How do you grip a protein surface where greasy side chains, exposed backbone and charged groups sit side by side? That is the problem posed by this site on a PTS EIIB type-3 domain-containing protein from Erysipelotrichales. A binder has to cover the nonpolar parts while leaving the polar ones a partner or access to water.

Target sequence: MKILLVCAGGLSSSIVMKKVRKYGEEIGEDIVIEAVGVADCEEEAQKGYDCVLTAPQVRNRFKELQKMVSIPIEAMAPQDYAIGNAKNIVALAKKISAGKA

The starting design, a helical minibinder of 67 residues: PLPPAEQREHEALARTVLKNDEALFQRFKRRFREKTGNIFEGMMGHQIDMFWVALSEVADEAEAEAQ

Backbone model:
């Protein structure tokens, strides 16, 4: 599972990514997550990601991002981002990735 | 400072994350002030990352205390 996190940058996204990677180790799954800013999202999304998740900081840009990428994309619940709820984040990623045909 | 509507949105997010616990919300406001030097009600746009960091820290602490 390879997840592209679209965010505004900063410490909060690093915290979330660390928790997701740790959760992958705990459940024995190879979970890769990388962060990108809005400006670079279109190009980065072409590099073999299974899905895109957007952080709450960029929620006002969601419709724009949705038009830019051809892979599944969804906004993270603010609660899940805040606590770094890796189980919910990975479940969302799997759900929207399973929908692609 | 953020526009009033945006500030209210962030407050609602924080309260929701902290399960409407007033003591935790006051702890979050203290944490935000410690990290930024600014009161939460006056949050500037460049401080939004610290809003999420402070919120994450308080939420993690509350989870650990419930154990």
């Amino acid at each position: 599972m390879k997840i592209l996190l679209v965010c505004a940058g900063g410490l909060s996204s690093s915290i979330v990514m660390k928790k997701v990677r740790k959760y992958g180790e705990e459940i024995g799954e190879d979970i890769v997550i990388e962060a990108v800013g809005v400006a670079d999202c279109e190009e980065e999304a072409q590099k073999g990601y299974d899905c895109v998740l957007t952080a709450p900081q960029v929620r006002n840009r969601f419709k724009e991002l949705q038009k830019m990428v051809s892979i599944p994309i969804e906004a993270m619940a603010p609660q899940d981002y805040a606590i770094g709820n890796a189980k919910n984040i990975v479940a969302l990623a799997k759900k929207i990735s399973a929908g692609k045909a | 400072p953020l526009p009033p509507a945006e500030q209210r949105e962030h407050e609602a997010l924080a309260r929701t994350v902290l399960k409407n616990d007033e003591a935790l919300f006051q702890r979050f406001k203290r944490r935000f002030r410690e990290k930024t030097g600014n009161i939460f009600e006056g949050m500037m746009g460049h401080q939004i990352d610290m809003f999420w960091v402070a919120l994450s820290e308080v939420a993690d602490e509350a989870e650990a205390e419930a154990q």

None of these binders was made or tested, so every structure and outcome here is a prediction. At each step, a script swaps residues in the template, meaning the best design so far.

Problem: What does W52M, in the binder's third helix, do?

Solution: The modelled interaction gets far weaker. W52 lies against target residues P56, Q57, P78, Y81 and A82, whereas the methionine variant has no reliable placement. A slim, flexible chain probably cannot replace a broad ring.

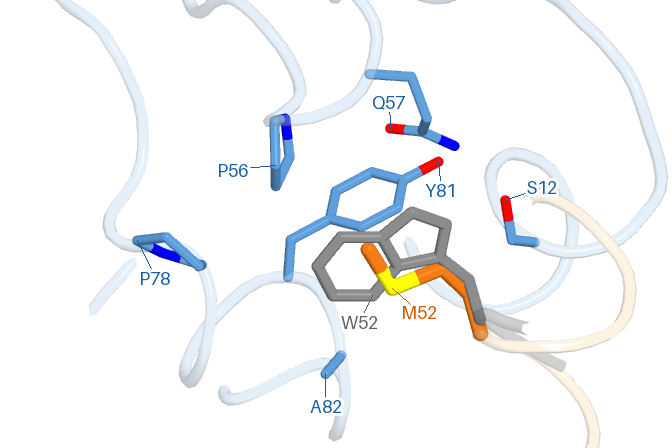
W52M near target P56, Q57, Y81 and A82, with the old side chain gray, the new one orange and target residues blue. Only one of the repeated predictions is pictured each time, with dashes for its possible hydrogen bonds; the text follows the consensus of the predictions, so the two can differ.

Problem: How does S56K fare, one turn along the same helix?

Solution: It ranks far lower. The serine hydrogen bonds to the backbone of target A82, and with lysine no convincing complex emerges. The long, charged side chain may simply not fit.

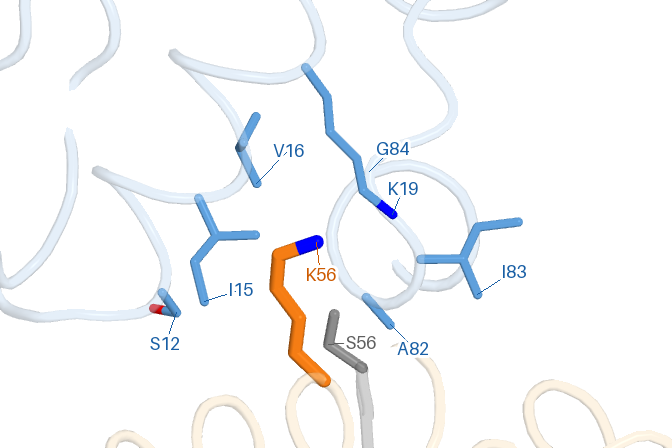
S56K beside target I15, K19, A82 and I83.

Problem: What happens when E9R reverses a charge in helix 1?

Solution: The result is a much poorer predicted binder. E9 forms a salt bridge with target R59, and after the swap the binding mode is uncertain. Repulsion between the two arginines is a plausible cause.

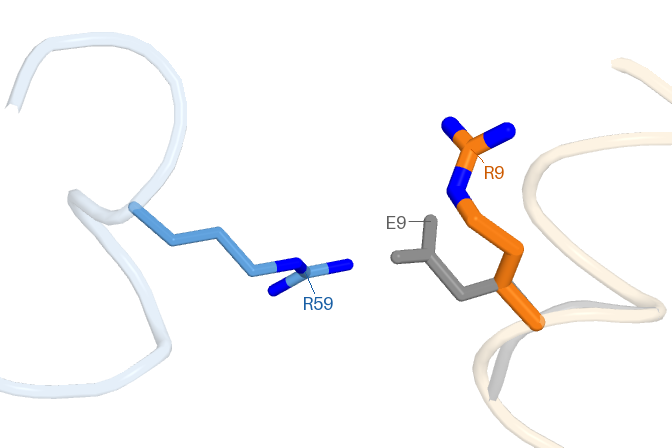
E9R laid onto the template's pose, with target R59.

Problem: What about D49F, an aromatic ring for an acid in helix 3?

Solution: Predicted binding weakens sharply. D49 rests on target G10 and hydrogen bonds to the backbone of L11 and S12, as well as to the S12 side chain. Phenylalanine cannot make those bonds, which may be why the variant finds no settled position.

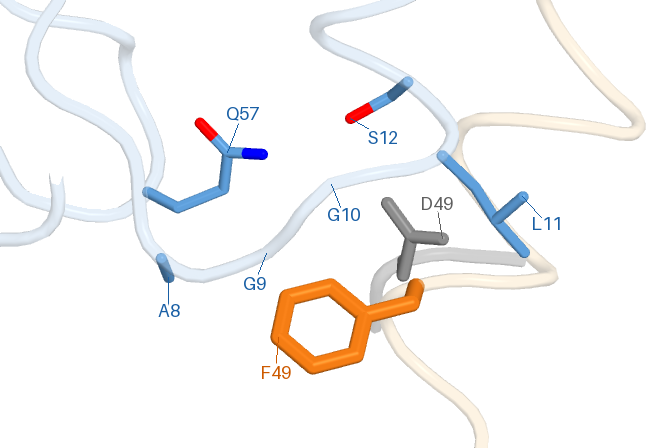
D49F with target G9, G10, L11 and S12.

Problem: How do I48F and W52G work together in helix 3?

Solution: The pair ranks far below the template. I48 only grazes target Q57, while W52 covers a wide patch, and the variant cannot be placed with confidence. Losing the tryptophan is the likelier cause, though this step does not separate the swaps.

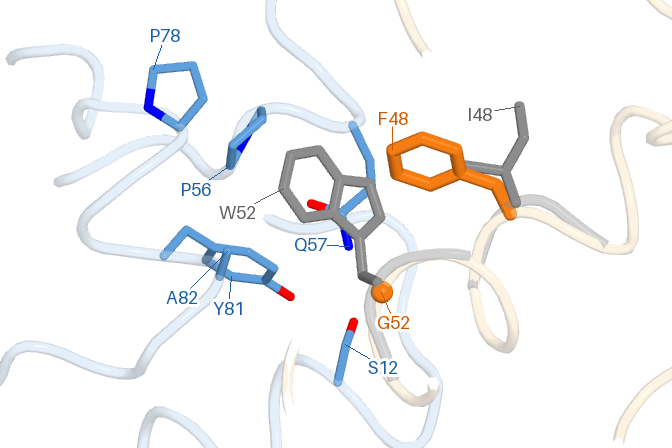
I48F and W52G on the template's pose, near target P56, Q57 and Y81.

Problem: And D49Y combined with W52I?

Solution: Again the modelled interaction is much weaker, with no dependable complex. The swaps remove both the carboxylate that meets target L11 and S12 and the ring that meets target Y81 and its neighbours. Either loss could be responsible.

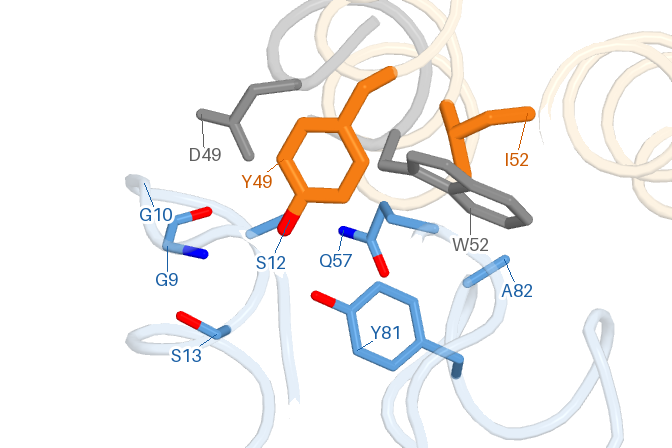
D49Y and W52I overlaid on the template's pose, with target G10, S12, Q57 and Y81.

Problem: What does an acid do in helix 1, with L13D?

Solution: The ranking hardly moves, and the template keeps its leucine. Both side chains touch target P78, and aspartate adds a salt bridge to target R59. The new charge pair may roughly offset the loss of nonpolar surface.

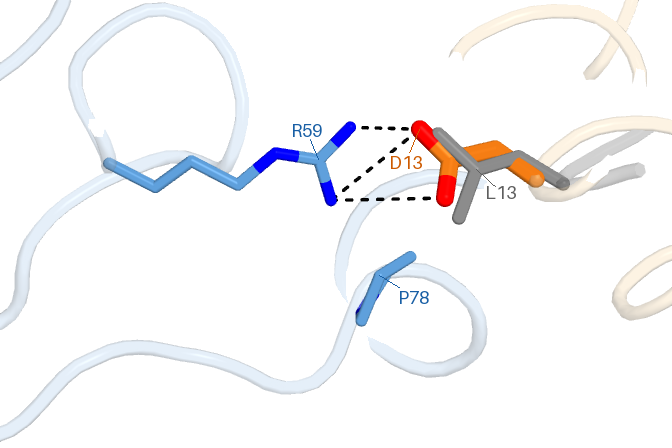
L13D with target R59 and P78.

Problem: What difference does one extra carbon make, with V53I in helix 3?

Solution: It gives a poorer predicted binder. Valine touches target L11, S12 and I15. Isoleucine loses I15, and binder M50 also loses its contact with target L11, suggesting that the added bulk disturbs a close fit.

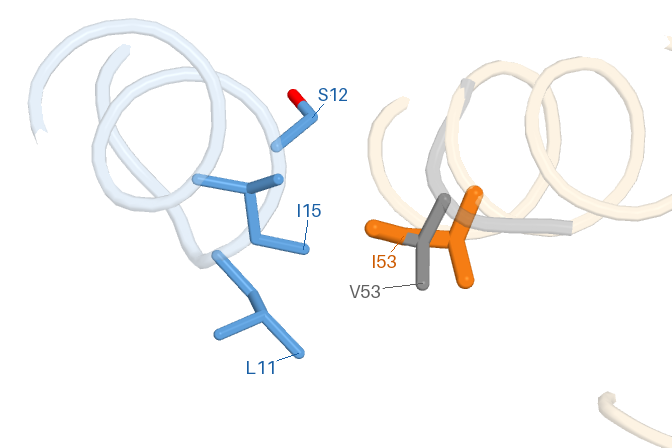
V53I against target L11, S12 and I15.

Problem: How does H46R, earlier in helix 3, affect the design?

Solution: The variant ranks higher and becomes the template. Neither histidine nor arginine holds a consistent contact with the target, so the contacts do not explain the gain.

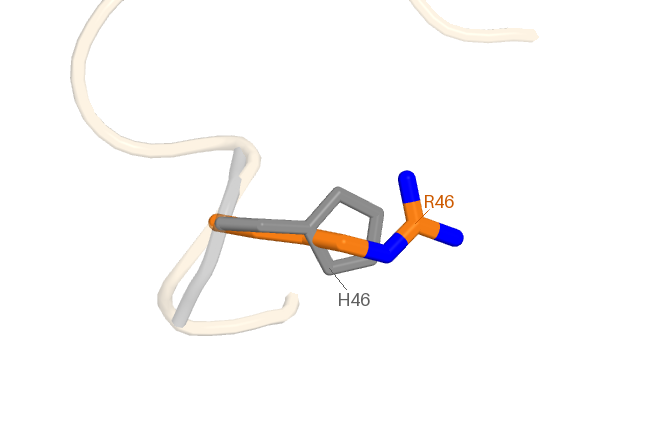
H46R, with no target residue close enough to draw.

Problem: What comes of pairing H10Y in helix 1 with S56A in helix 3?

Solution: The modelled interaction gets stronger, and both swaps carry forward. Position 10 makes no lasting target contact before or after. In this template S56 only brushes target I15, K19 and A82; alanine brushes just A82, and binder L55 stops resting on that residue. These contacts offer no clear reason, and neither swap can be credited alone.

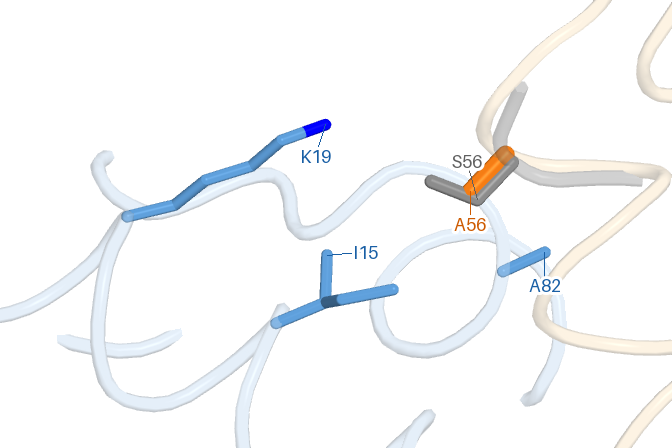
S56A near target I15, K19 and A82.

Problem: What if L13V shortens the leucine in helix 1?

Solution: The design drops far down the ranking. In this template L13 reaches both P78 and Q79 on the target, but valine reaches only P78. Reach may matter here, and valine, unlike the earlier aspartate, brings no salt bridge in compensation.

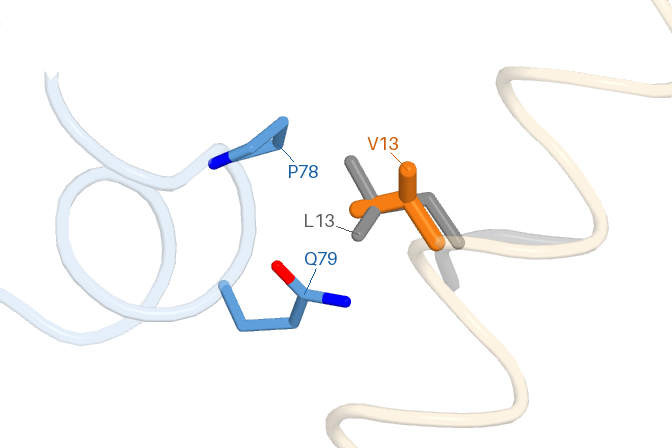
L13V beside target P78 and Q79.

Problem: How does helix 3 respond to A56D with D60E?

Solution: Predicted binding is far weaker. A56 sits lightly against target A82 and D60 forms a salt bridge with target K19, but the variant has no clear docking position. An acid may be hard to accommodate at 56, or the longer glutamate may misalign the charge pair.

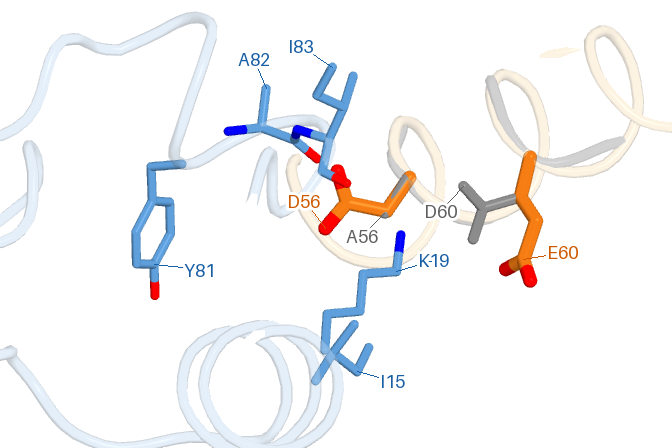
A56D and D60E laid onto the template's pose, with target I15, K19 and A82.

Problem: What is the effect of I48M, which unbranches a side chain in helix 3?

Solution: It ranks lower. Isoleucine makes a glancing contact with target Q57, and methionine keeps none. So small a contact may be only part of the explanation.

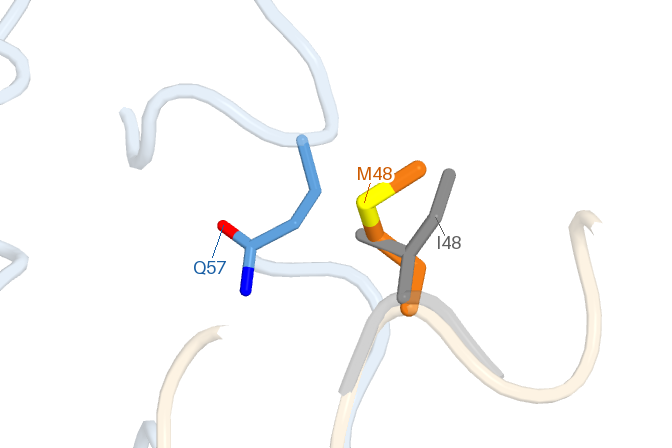
I48M with target Q57.

Problem: Where do V53Q and A59G, both in helix 3, leave the design?

Solution: They make it a far poorer predicted binder. V53 nestles against target L11, S12 and I15, and A59 skims target I83; the variant yields no trustworthy complex. Glutamine may be too large and polar, and glycine may loosen the helix, but their shares are unknown.

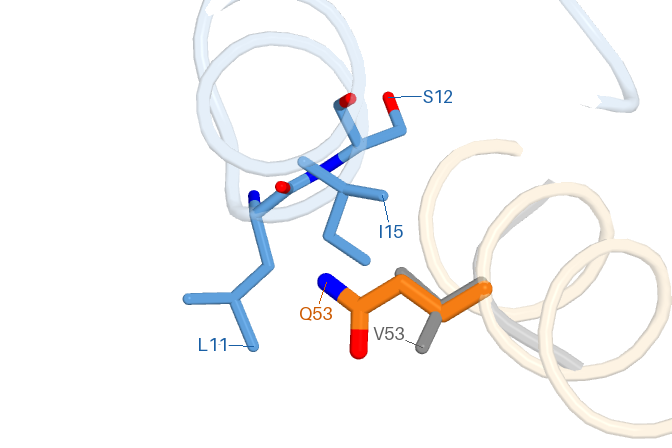
V53Q on the template's pose, among target L11, S12 and I15.

Problem: What does V17K do in helix 1?

Solution: The modelled interaction weakens greatly. V17 leans on target Q79, and with lysine the binder's placement becomes doubtful. Partly burying a charge where a compact nonpolar group sat is probably costly.

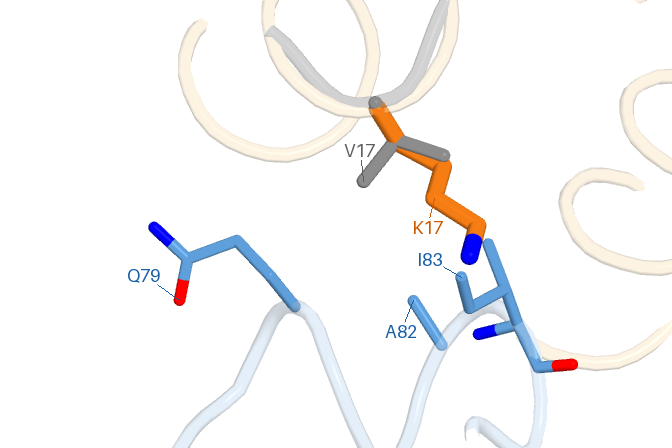
V17K overlaid on the template's pose, near target Q79, A82 and I83.

Problem: What happens when W52Y trades one aromatic side chain for another?

Solution: This is a better predicted binder, and it becomes the template. Tyrosine keeps the contacts with target P56, Q57, Y81 and A82, dropping one that tryptophan makes with target S12 in the outgoing template. The smaller ring may sit more comfortably while still covering the patch.

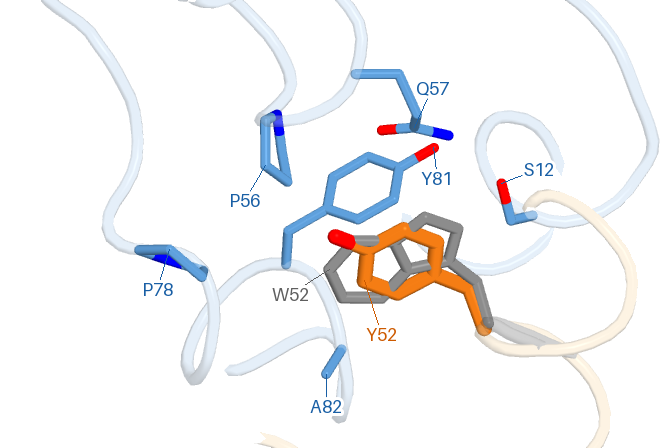
W52Y with target S12, P56, Q57, Y81 and A82.

Problem: How does Y52M compare with that template?

Solution: It ranks far lower, so tyrosine stays. Methionine still touches target Y81 and A82 but loses P56 and Q57, supporting the idea that a ring is needed to span both sides of the patch.

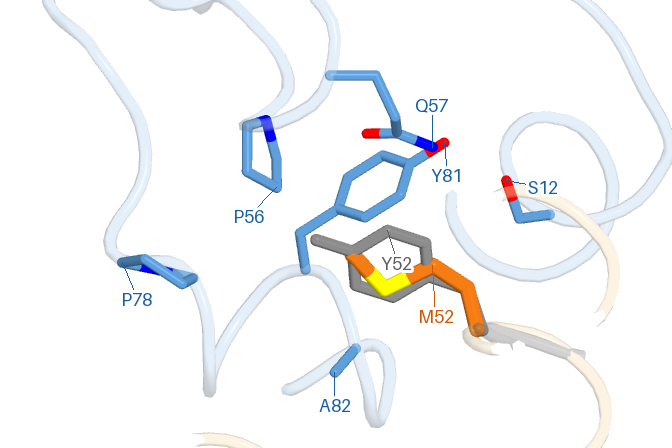
Y52M near target P56, Q57, Y81 and A82.

The best design overall carries H10Y, H46R, W52Y and S56A. It ranks far above the start, and its interface is predicted with confidence.

Final sequence: PLPPAEQREYEALARTVLKNDEALFQRFKRRFREKTGNIFEGMMGRQIDMFYVALAEVADEAEAEAQ

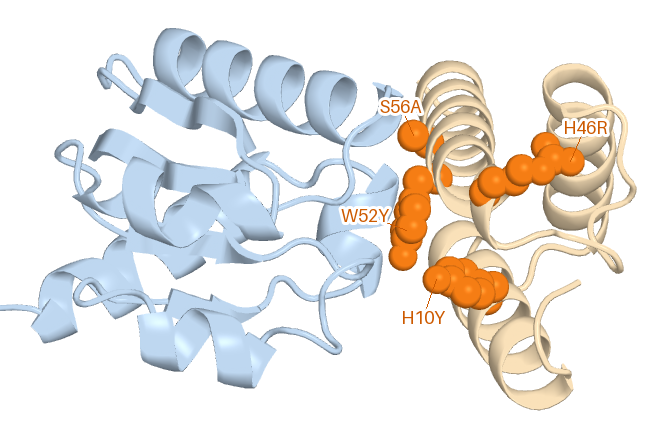
The final complex, with the target pale blue, the binder pale orange and side chains that differ from the start as orange spheres.

So what does this target want? The predictions favor an interface carried mainly by the binder's third helix. An aspartate at 49 hydrogen bonds to target L11 and S12, while M50 and a snug valine at 53 cover target L11, with the valine also reaching I15. An aromatic ring at 52, preferably tyrosine, spans from target P56 and Q57 to Y81 and A82, and binder D60 pairs with target K19. From helix 1, L13 and V17 together cover target P78 and Q79. The predictions also favor binder R46 and the combination of Y10 and A56, for reasons the contacts leave open.

They argue against losing the ring at binder position 52, replacing the acid at 49 with an aromatic, adding bulk at 53, or using valine at 13 or methionine at 48. Position 56 is best kept small and uncharged, and positive charge is best kept away from positions 9 and 17.